# Side-chain swaps in a minibinder against a DUF309 domain-containing protein

The target was a DUF309 domain-containing protein from Roseobacteraceae.

Target sequence: MTPPPAWRPPHAYVPGQTPRHADGLFDRFGFDIDDIKGSDRWGLALAFIRDGYFWEAHELLEPIWIALPEESAERRIVQGLIQMANAGLKRRMKRDKAVARLEAIAQDLLAGARGHPGKAILGLNDSEIEALWRSALHRLPQAI

Starting binder: NSIADAIIEIVKELMRYFAKNGFTSDDVKIIDRLVDYISRLSKDEDFQKRLKRMFLKFIFDYI

Backbone model:
Amino acid sequence: MTPPPAWRPPHAYVPGQTPRHADGLFDRFGFDIDDIKGSDRWGLALAFIRDGYFWEAHELLEPIWIALPEESAERRIVQGLIQMANAGLKRRMKRDKAVARLEAIAQDLLAGARGHPGKAILGLNDSEIEALWRSALHRLPQAI
Amino acid sequence: NSIADAIIEIVKELMRYFAKNGFTSDDVKIIDRLVDYISRLSKDEDFQKRLKRMFLKFIFDYI
């Protein structure tokens, strides 16, 4: 189990508050469709959610989501994580109605993927998904 | 090229139309299926990726 890359972007992008990142900033972090959970891109995306790089996490997850099959549990998990990151971003933008809507969307997507009790999907079980959720949305303001 | 660009713009306008009332998780699932169906009409991998990326970025930016 290799730890994710330690690199972090120079700042978290928050529209209207901080600058946009350069194009292609994340292109060097690849993934293998046959081993997504072991890929640098995947591990870094989870670390970004934990660390509050929400726009950046969605940029990392997007190519993974694009590559995954329609209706797969994996694709639902990735979309759920993207909308978890989106909710985190909208909270920093102080968009409370958007946060509530995106939380509901993310919860439904993640619940649909967890229809198999005890089974990990992309290396994430229910408790790990809950820990990401708590890190992204319930604990973050105390660290800043 | 220009046909692919036109299709992408049409799909953007459809998504803006559906977003007027707010997206639910059911709407996200329906549009995801629609994007997959449209992308499979072409063997052009670049078109497929562009269409899917556009859908995801629209939801992330708009909602």

Every structure and binding outcome described here came from computation, and none was measured.

## 1. p.Phe23Asp

The binder with p.Phe23Asp was predicted to bind less avidly than the starting design, which remained the incumbent. Phe23, in a binder loop, had only grazed the target's Arg101 and Ile105, yet the variant could not be placed reliably on the target. Such light contacts did not explain the loss, although the ring may have helped to shape the loop.

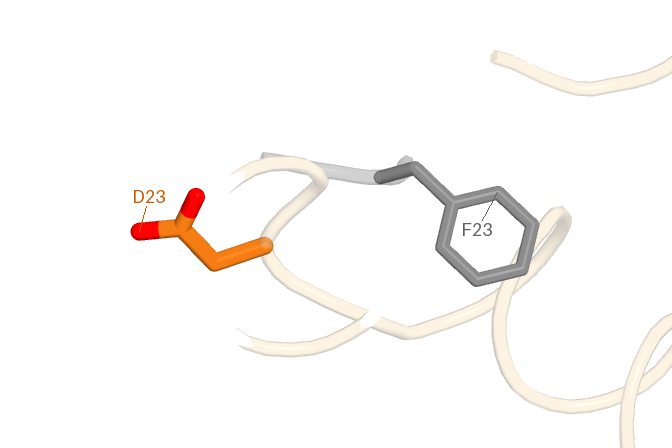
The p.Phe23Asp variant laid onto the incumbent's pose, with the old side chain gray and the new one orange; target residues, blue in the close-ups, are here too distant to be drawn. Each close-up shows one of several predicted models, with close polar atoms joined by dashes; a bond that most other predictions lack is treated as absent in the text.

## 2. p.Arg53Lys

Variant p.Arg53Lys behaved in the predictions much like the incumbent and was not adopted. Arg53, on binder helix 3, had rested against the target's Glu62 and Ile66 and formed a salt bridge with Glu62. Lysine kept only the packing against Glu62, which suggested that the other interactions contributed little.

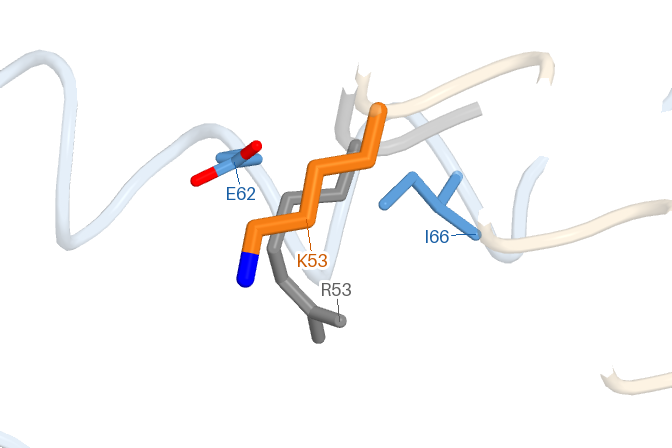
The p.Arg53Lys swap beside target Glu62 and Ile66.

## 3. p.Ile59Asn

For p.Ile59Asn, the computed verdict was weaker binding, and the incumbent stood. Ile59, on binder helix 3, had brushed the target's Gln83 and Asn86. Asparagine might have suited these polar neighbours, but no dependable complex emerged. The hydrophobic bulk of isoleucine, or its greater tolerance of a helix, may have mattered more than its contacts implied.

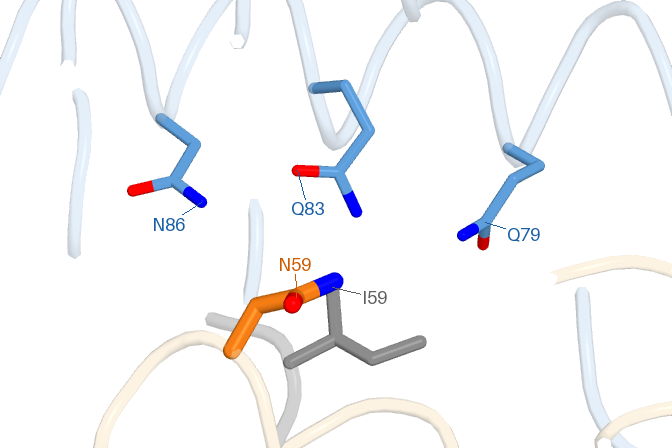
The p.Ile59Asn variant laid onto the incumbent's pose, with target Gln79, Gln83 and Asn86.

## 4. p.Asp32Gln + p.Ile59Lys

The pairing of p.Asp32Gln + p.Ile59Lys with the target was predicted to be less favorable, and it was discarded. Asp32, on binder helix 2, had formed a salt bridge with target Arg75, which neutral glutamine could not reproduce. Lysine meanwhile put a charge at the binder's formerly hydrophobic position 59. The variant had no convincing bound arrangement, and either swap could have been responsible.

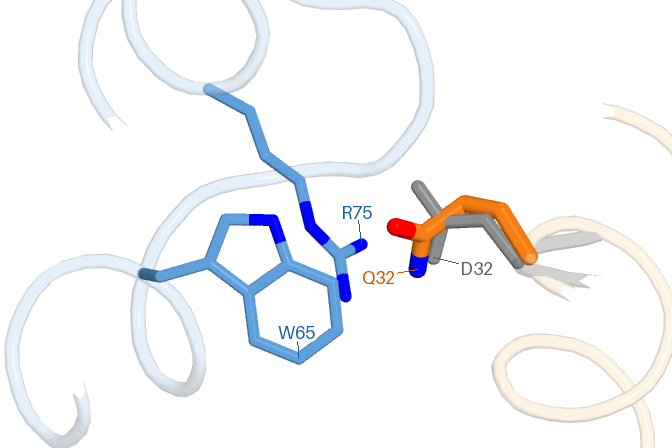
The p.Asp32Gln swap laid onto the incumbent's pose, with target Trp65 and Arg75.

## 5. p.Ser25Val

The binder bearing p.Ser25Val was predicted to engage the target more tightly, and it became the incumbent. Ser25, on binder helix 2, had touched the target's Ile105 and Asp108 and hydrogen-bonded to the latter. Valine gave up that bond but lay against the same residues and reached target Ala104 as well. Covering this partly nonpolar stretch of helix was apparently worth more than the hydroxyl group.

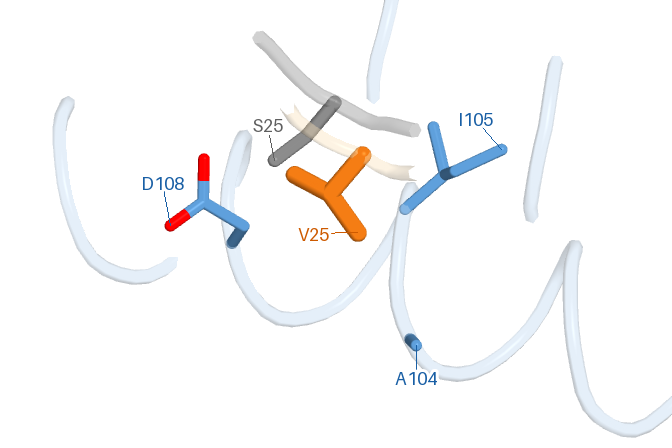
The p.Ser25Val swap with target Ala104, Ile105 and Asp108.

## 6. p.Leu56Tyr + p.Ile63Trp

The binder with p.Leu56Tyr + p.Ile63Trp was expected to bind far less avidly than the incumbent and was dropped. Leu56, on binder helix 3, had nestled among the target's Glu62, Trp65 and Ile82. The binder's terminal Ile63 had touched target Leu102 and made a backbone hydrogen bond to target Arg95. With larger aromatic residues at both sites, the binding mode became uncertain. Crowding was a plausible cause, though it could not be assigned to either site.

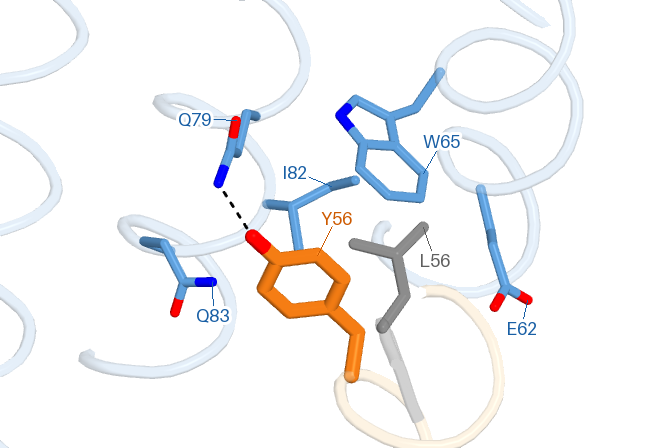
The p.Leu56Tyr swap among target Glu62, Trp65, Gln79, Ile82 and Gln83.

## 7. p.Asp36Glu + p.Lys49Met

Variant p.Asp36Glu + p.Lys49Met was modelled as a compromised binder, leaving the incumbent in place. On binder helix 2, Glu36 kept the aspartate's salt bridge to target Arg75 and its position against the like-charged target Glu70. On helix 3, Met49 touched target Ile66 just as lysine had. These unchanged contacts did not account for the decline.

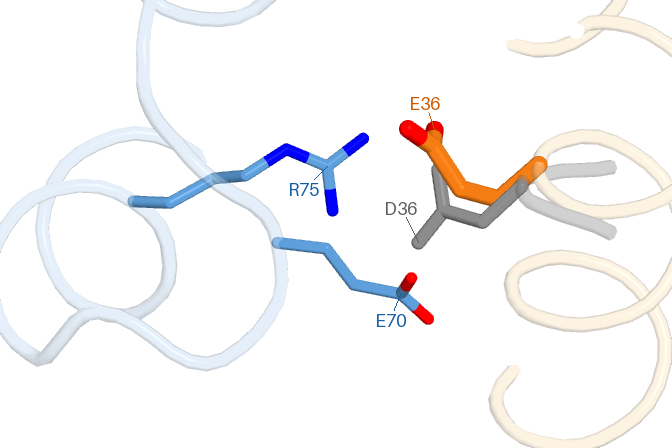
The p.Asp36Glu swap with target Glu70 and Arg75.

## 8. p.Val28Gln + p.Phe60Leu

For p.Val28Gln + p.Phe60Leu, the prediction was better binding, and both swaps were carried forward. Gln28, on binder helix 2, preserved valine's contact with target Ile105. On helix 3, Phe60 had spread across the target's Trp55, His58, Ile82, Ala85, Asn86 and Leu89. Leucine retained His58 and Asn86, along with a backbone hydrogen bond to target Lys90.

Elsewhere, binder Gly22 gained a backbone hydrogen bond to target Arg101, binder Phe23 settled against target Ile105, and binder Asp32 hydrogen-bonded to target Gln79. The binder may have reseated itself in a way that outweighed the lost packing, but neither swap could be credited alone.

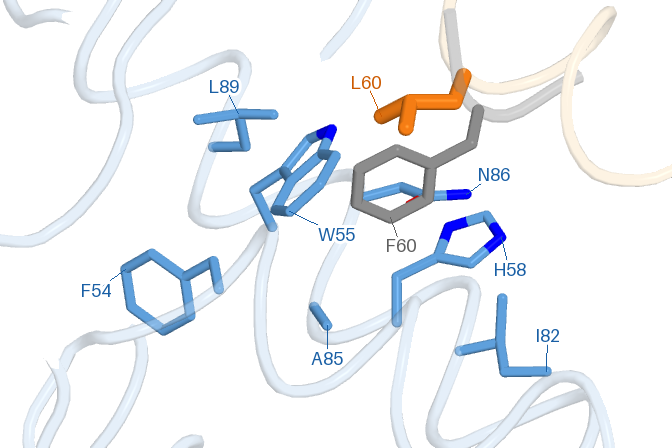
The p.Phe60Leu swap with target Phe54, Trp55, His58, Ile82, Ala85, Asn86 and Leu89.

## 9. p.Lys49Glu + p.Ile59Thr

The computed effect of p.Lys49Glu + p.Ile59Thr on binding was strongly unfavorable, and neither swap was kept. On binder helix 3, Lys49 had leaned on target Ile66, while Ile59 had skimmed the target's Gln83, Asn86 and Leu102. The variant could not be positioned with confidence. An added negative charge may have been unwelcome near an acidic target helix, or threonine may have been too small and polar to replace isoleucine.

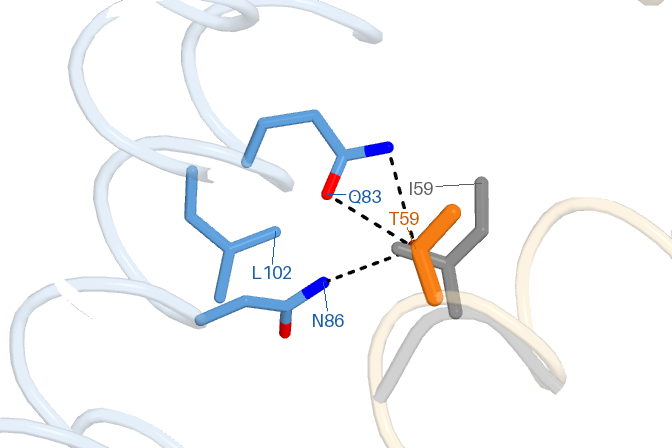
The p.Ile59Thr swap with target Gln83, Asn86 and Leu102.

## 10. p.Lys29Tyr

The binder bearing p.Lys29Tyr was predicted to engage the target far less tightly than the incumbent, which was retained. Lys29, on binder helix 2, had formed a salt bridge with target Asp108. Tyrosine replaced a flexible cation with a bulky neutral ring, and no reliable complex was obtained. This single swap suggested that a positive charge opposite Asp108 was important.

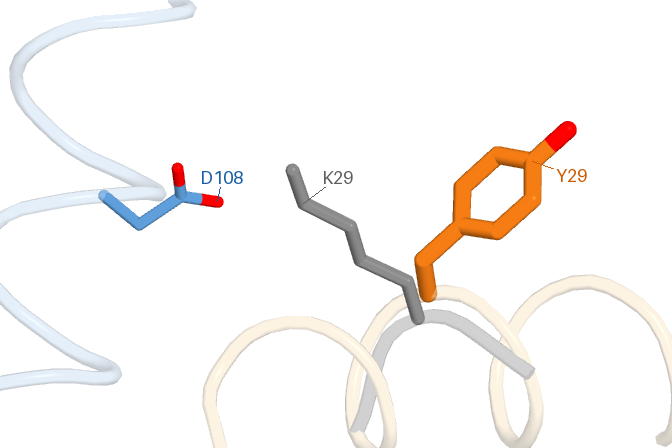
The p.Lys29Tyr variant laid onto the incumbent's pose, with target Asp108.

## 11. p.Ile59Ser

The binder with p.Ile59Ser was expected to bind far less avidly than the incumbent and was set aside. Binder Ile59 had made only glancing contact with the target's Gln83, Asn86 and Leu102, yet serine left the binder without a well-defined placement. As with asparagine, and consistent with the paired lysine and threonine swaps, a polar residue may have removed hydrophobic support for the binder's fold or its seating on the target.

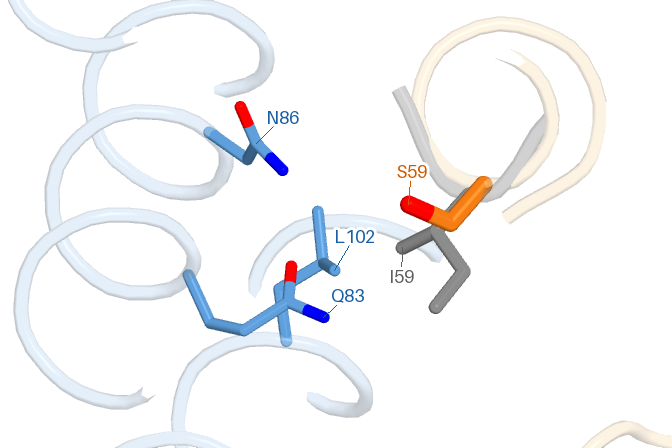
The p.Ile59Ser swap with target Gln83, Asn86 and Leu102.

## 12. p.Phe55Tyr

Variant p.Phe55Tyr behaved as an improved binder in the predictions and took over as incumbent. Phe55, on binder helix 3, had lain against target Trp65. Tyrosine preserved this aromatic contact and added a hydrogen bond to target Gln79. The gain probably came from offering a hydroxyl to a nearby amide without sacrificing the ring.

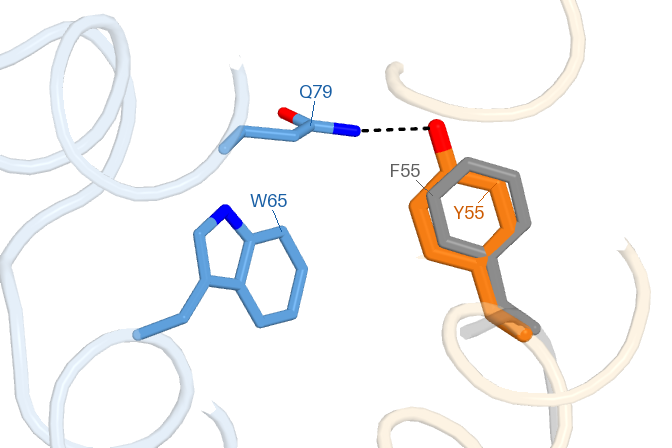
The p.Phe55Tyr swap with target Trp65 and Gln79.

## 13. p.Lys29Gln + p.Asp36Pro

For p.Lys29Gln + p.Asp36Pro, the computed verdict was much worse binding, and the incumbent stood. The swaps removed the charges through which binder Lys29 had paired with target Asp108, and binder Asp36 with target Arg75. Proline, which lacks a backbone amide hydrogen, could also have distorted helix 2. The variant found no trustworthy bound position, and these possible causes could not be separated.

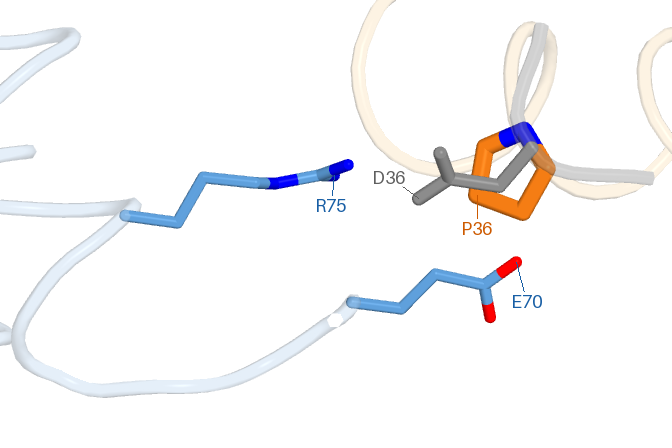
The p.Asp36Pro swap laid onto the incumbent's pose, with target Glu70 and Arg75.

## 14. p.Lys29Arg + p.Asp32Glu

The predicted effect of p.Lys29Arg + p.Asp32Glu on binding was favorable, and the variant became the incumbent. On binder helix 2, Arg29 maintained the salt bridge to target Asp108. Glu32 gave up the aspartate's bridge to target Arg75, instead lying against the target's Trp65 and Gln79 and hydrogen-bonding to Gln79.

The backbone hydrogen bond to target Arg101 passed from binder Gly22 to Phe23. Binder Phe23 and Val25 also came to rest on Arg101, leaving target Ile105 and Ala104, respectively. Longer side chains of unchanged charge may have allowed a better fit, although neither swap was tested alone.

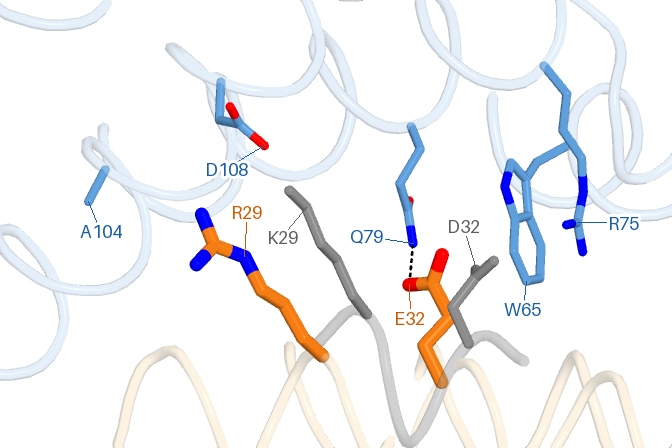
The p.Lys29Arg + p.Asp32Glu swaps with target Trp65, Arg75, Gln79, Ala104 and Asp108.

## 15. p.Tyr37Asn + p.Lys57Arg

The binder bearing p.Tyr37Asn + p.Lys57Arg was modelled as engaging the target far less tightly than the incumbent and was rejected. On binder helix 3, Arg57 kept lysine's salt bridges to the target's Glu59 and Glu62, but lost the packing against Glu62 and approached the like-charged target Arg20. Position 37, on helix 2, had no persistent target contact before or after. Repulsion from Arg20, a helix destabilized by asparagine, or both could have caused the decline.

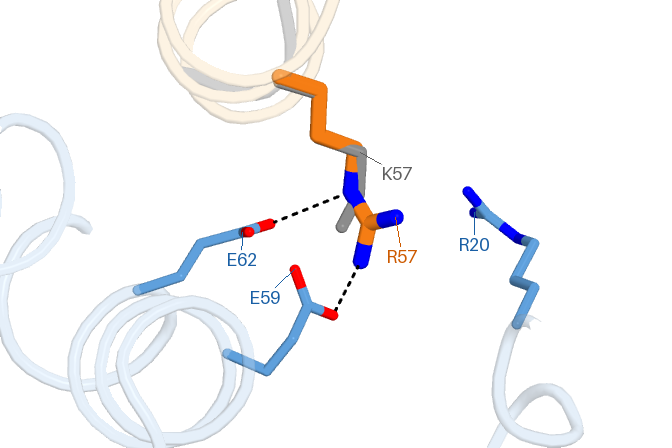
The p.Lys57Arg swap with target Arg20, Glu59 and Glu62.

## 16. p.Ile63Val

The binder with p.Ile63Val was predicted to bind less avidly than the incumbent and was not kept. At the binder's terminus, Ile63 had rested on target Arg101 and made a backbone hydrogen bond to it. Valine touched Arg101 and the adjacent Leu102 but lacked that bond. Arg101 also lost its contact with binder Val25 and its hydrogen bond with binder Gln28.

Binder Glu32 exchanged its hydrogen bond to target Gln79 for a salt bridge to target Arg75, while binder Val25 met target Asp108 and binder Arg53 paired with target Glu59. These gains apparently did not offset the losses around Arg101.

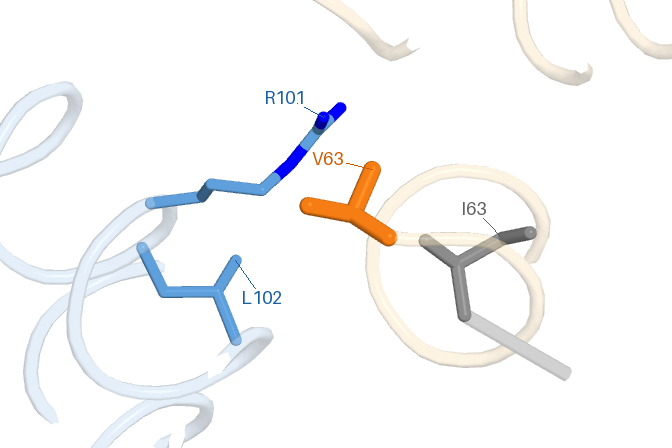
The p.Ile63Val swap with target Arg101 and Leu102.

## 17. p.Tyr62Val + p.Ile63Phe

Variant p.Tyr62Val + p.Ile63Phe emerged from the predictions as a poorer binder, and the incumbent was retained. Tyr62, at the end of binder helix 3, had grazed target Arg95, whereas valine made no lasting contact. Binder Phe63 spread over the target's Ala98, Arg101, Leu102 and Ile105, and its backbone hydrogen bond moved from Arg101 to Arg95.

Target Arg101 gained backbone hydrogen bonds with binder Ala19 and Gly22 but parted from binder Phe23 and Val25. As with valine at position 63, disturbing the arrangement around Arg101 may have been costly, although the loss of Tyr62 could also have contributed.

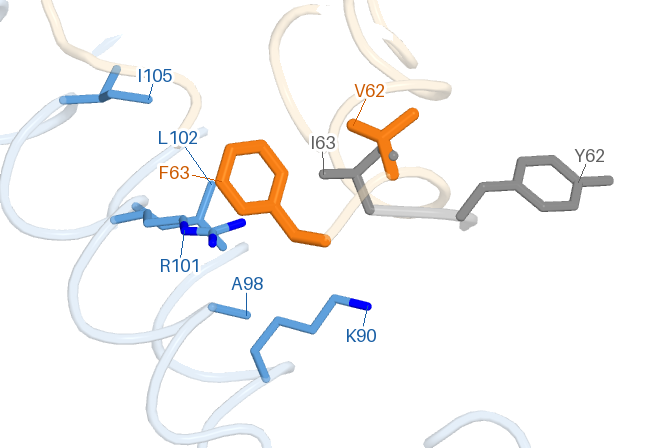
The p.Tyr62Val + p.Ile63Phe swaps with target Lys90, Ala98, Arg101, Leu102 and Ile105.

## The resulting design and the target's preferences

The best design was that of trial 14, which carried p.Ser25Val + p.Val28Gln + p.Lys29Arg + p.Asp32Glu + p.Phe55Tyr + p.Phe60Leu. Its interface was modelled with confidence, and it was predicted to bind far better than the starting design.

Final binder: NSIADAIIEIVKELMRYFAKNGFTVDDQRIIERLVDYISRLSKDEDFQKRLKRMYLKFILDYI

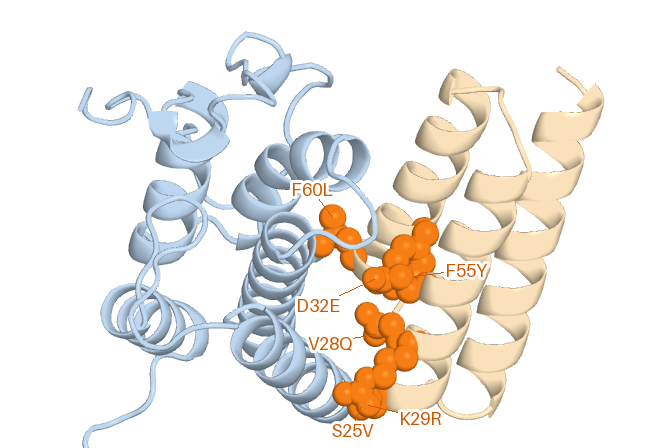
The whole final complex, with the target pale blue, the binder pale orange and the side chains that differ from the start shown as orange spheres.

Along binder helix 2, the predictions favored a small hydrophobic residue at position 25, against the target's Arg101 and Ile105, and a positive charge at 29, opposite target Asp108. Glutamine at 28 ultimately hydrogen-bonded to the target's Gln83 and Arg101, and glutamate at 32 to target Gln79, though each had arrived with another swap. Binder Asp36 and Arg40 complemented the target's Arg75 and Glu70, respectively. Outside the helices, binder Phe23 and Ile63 met target Arg101 through both packing and backbone hydrogen bonds.

Along helix 3, the predictions favored tyrosine at 55 against target Trp65, although its hydrogen bond to Gln79 was absent from the final model. The preferred design had leucine at 56 against the target's Glu62, Trp65 and Ile82, leucine at 60 against its Trp55 and His58, and lysine at 57 paired with its Glu59 and Glu62. Isoleucine was preferred at binder position 59 despite its faint contacts, whereas position 53 accepted either arginine or lysine.

The predictions argued most directly against polar residues at binder position 59, aspartate at 23, tyrosine at 29 and valine at 63. Larger aromatics at 56 or 63, proline at 36, an acid at 49 and arginine at 57 also appeared best avoided, with the reservation that each was seen only alongside a second swap.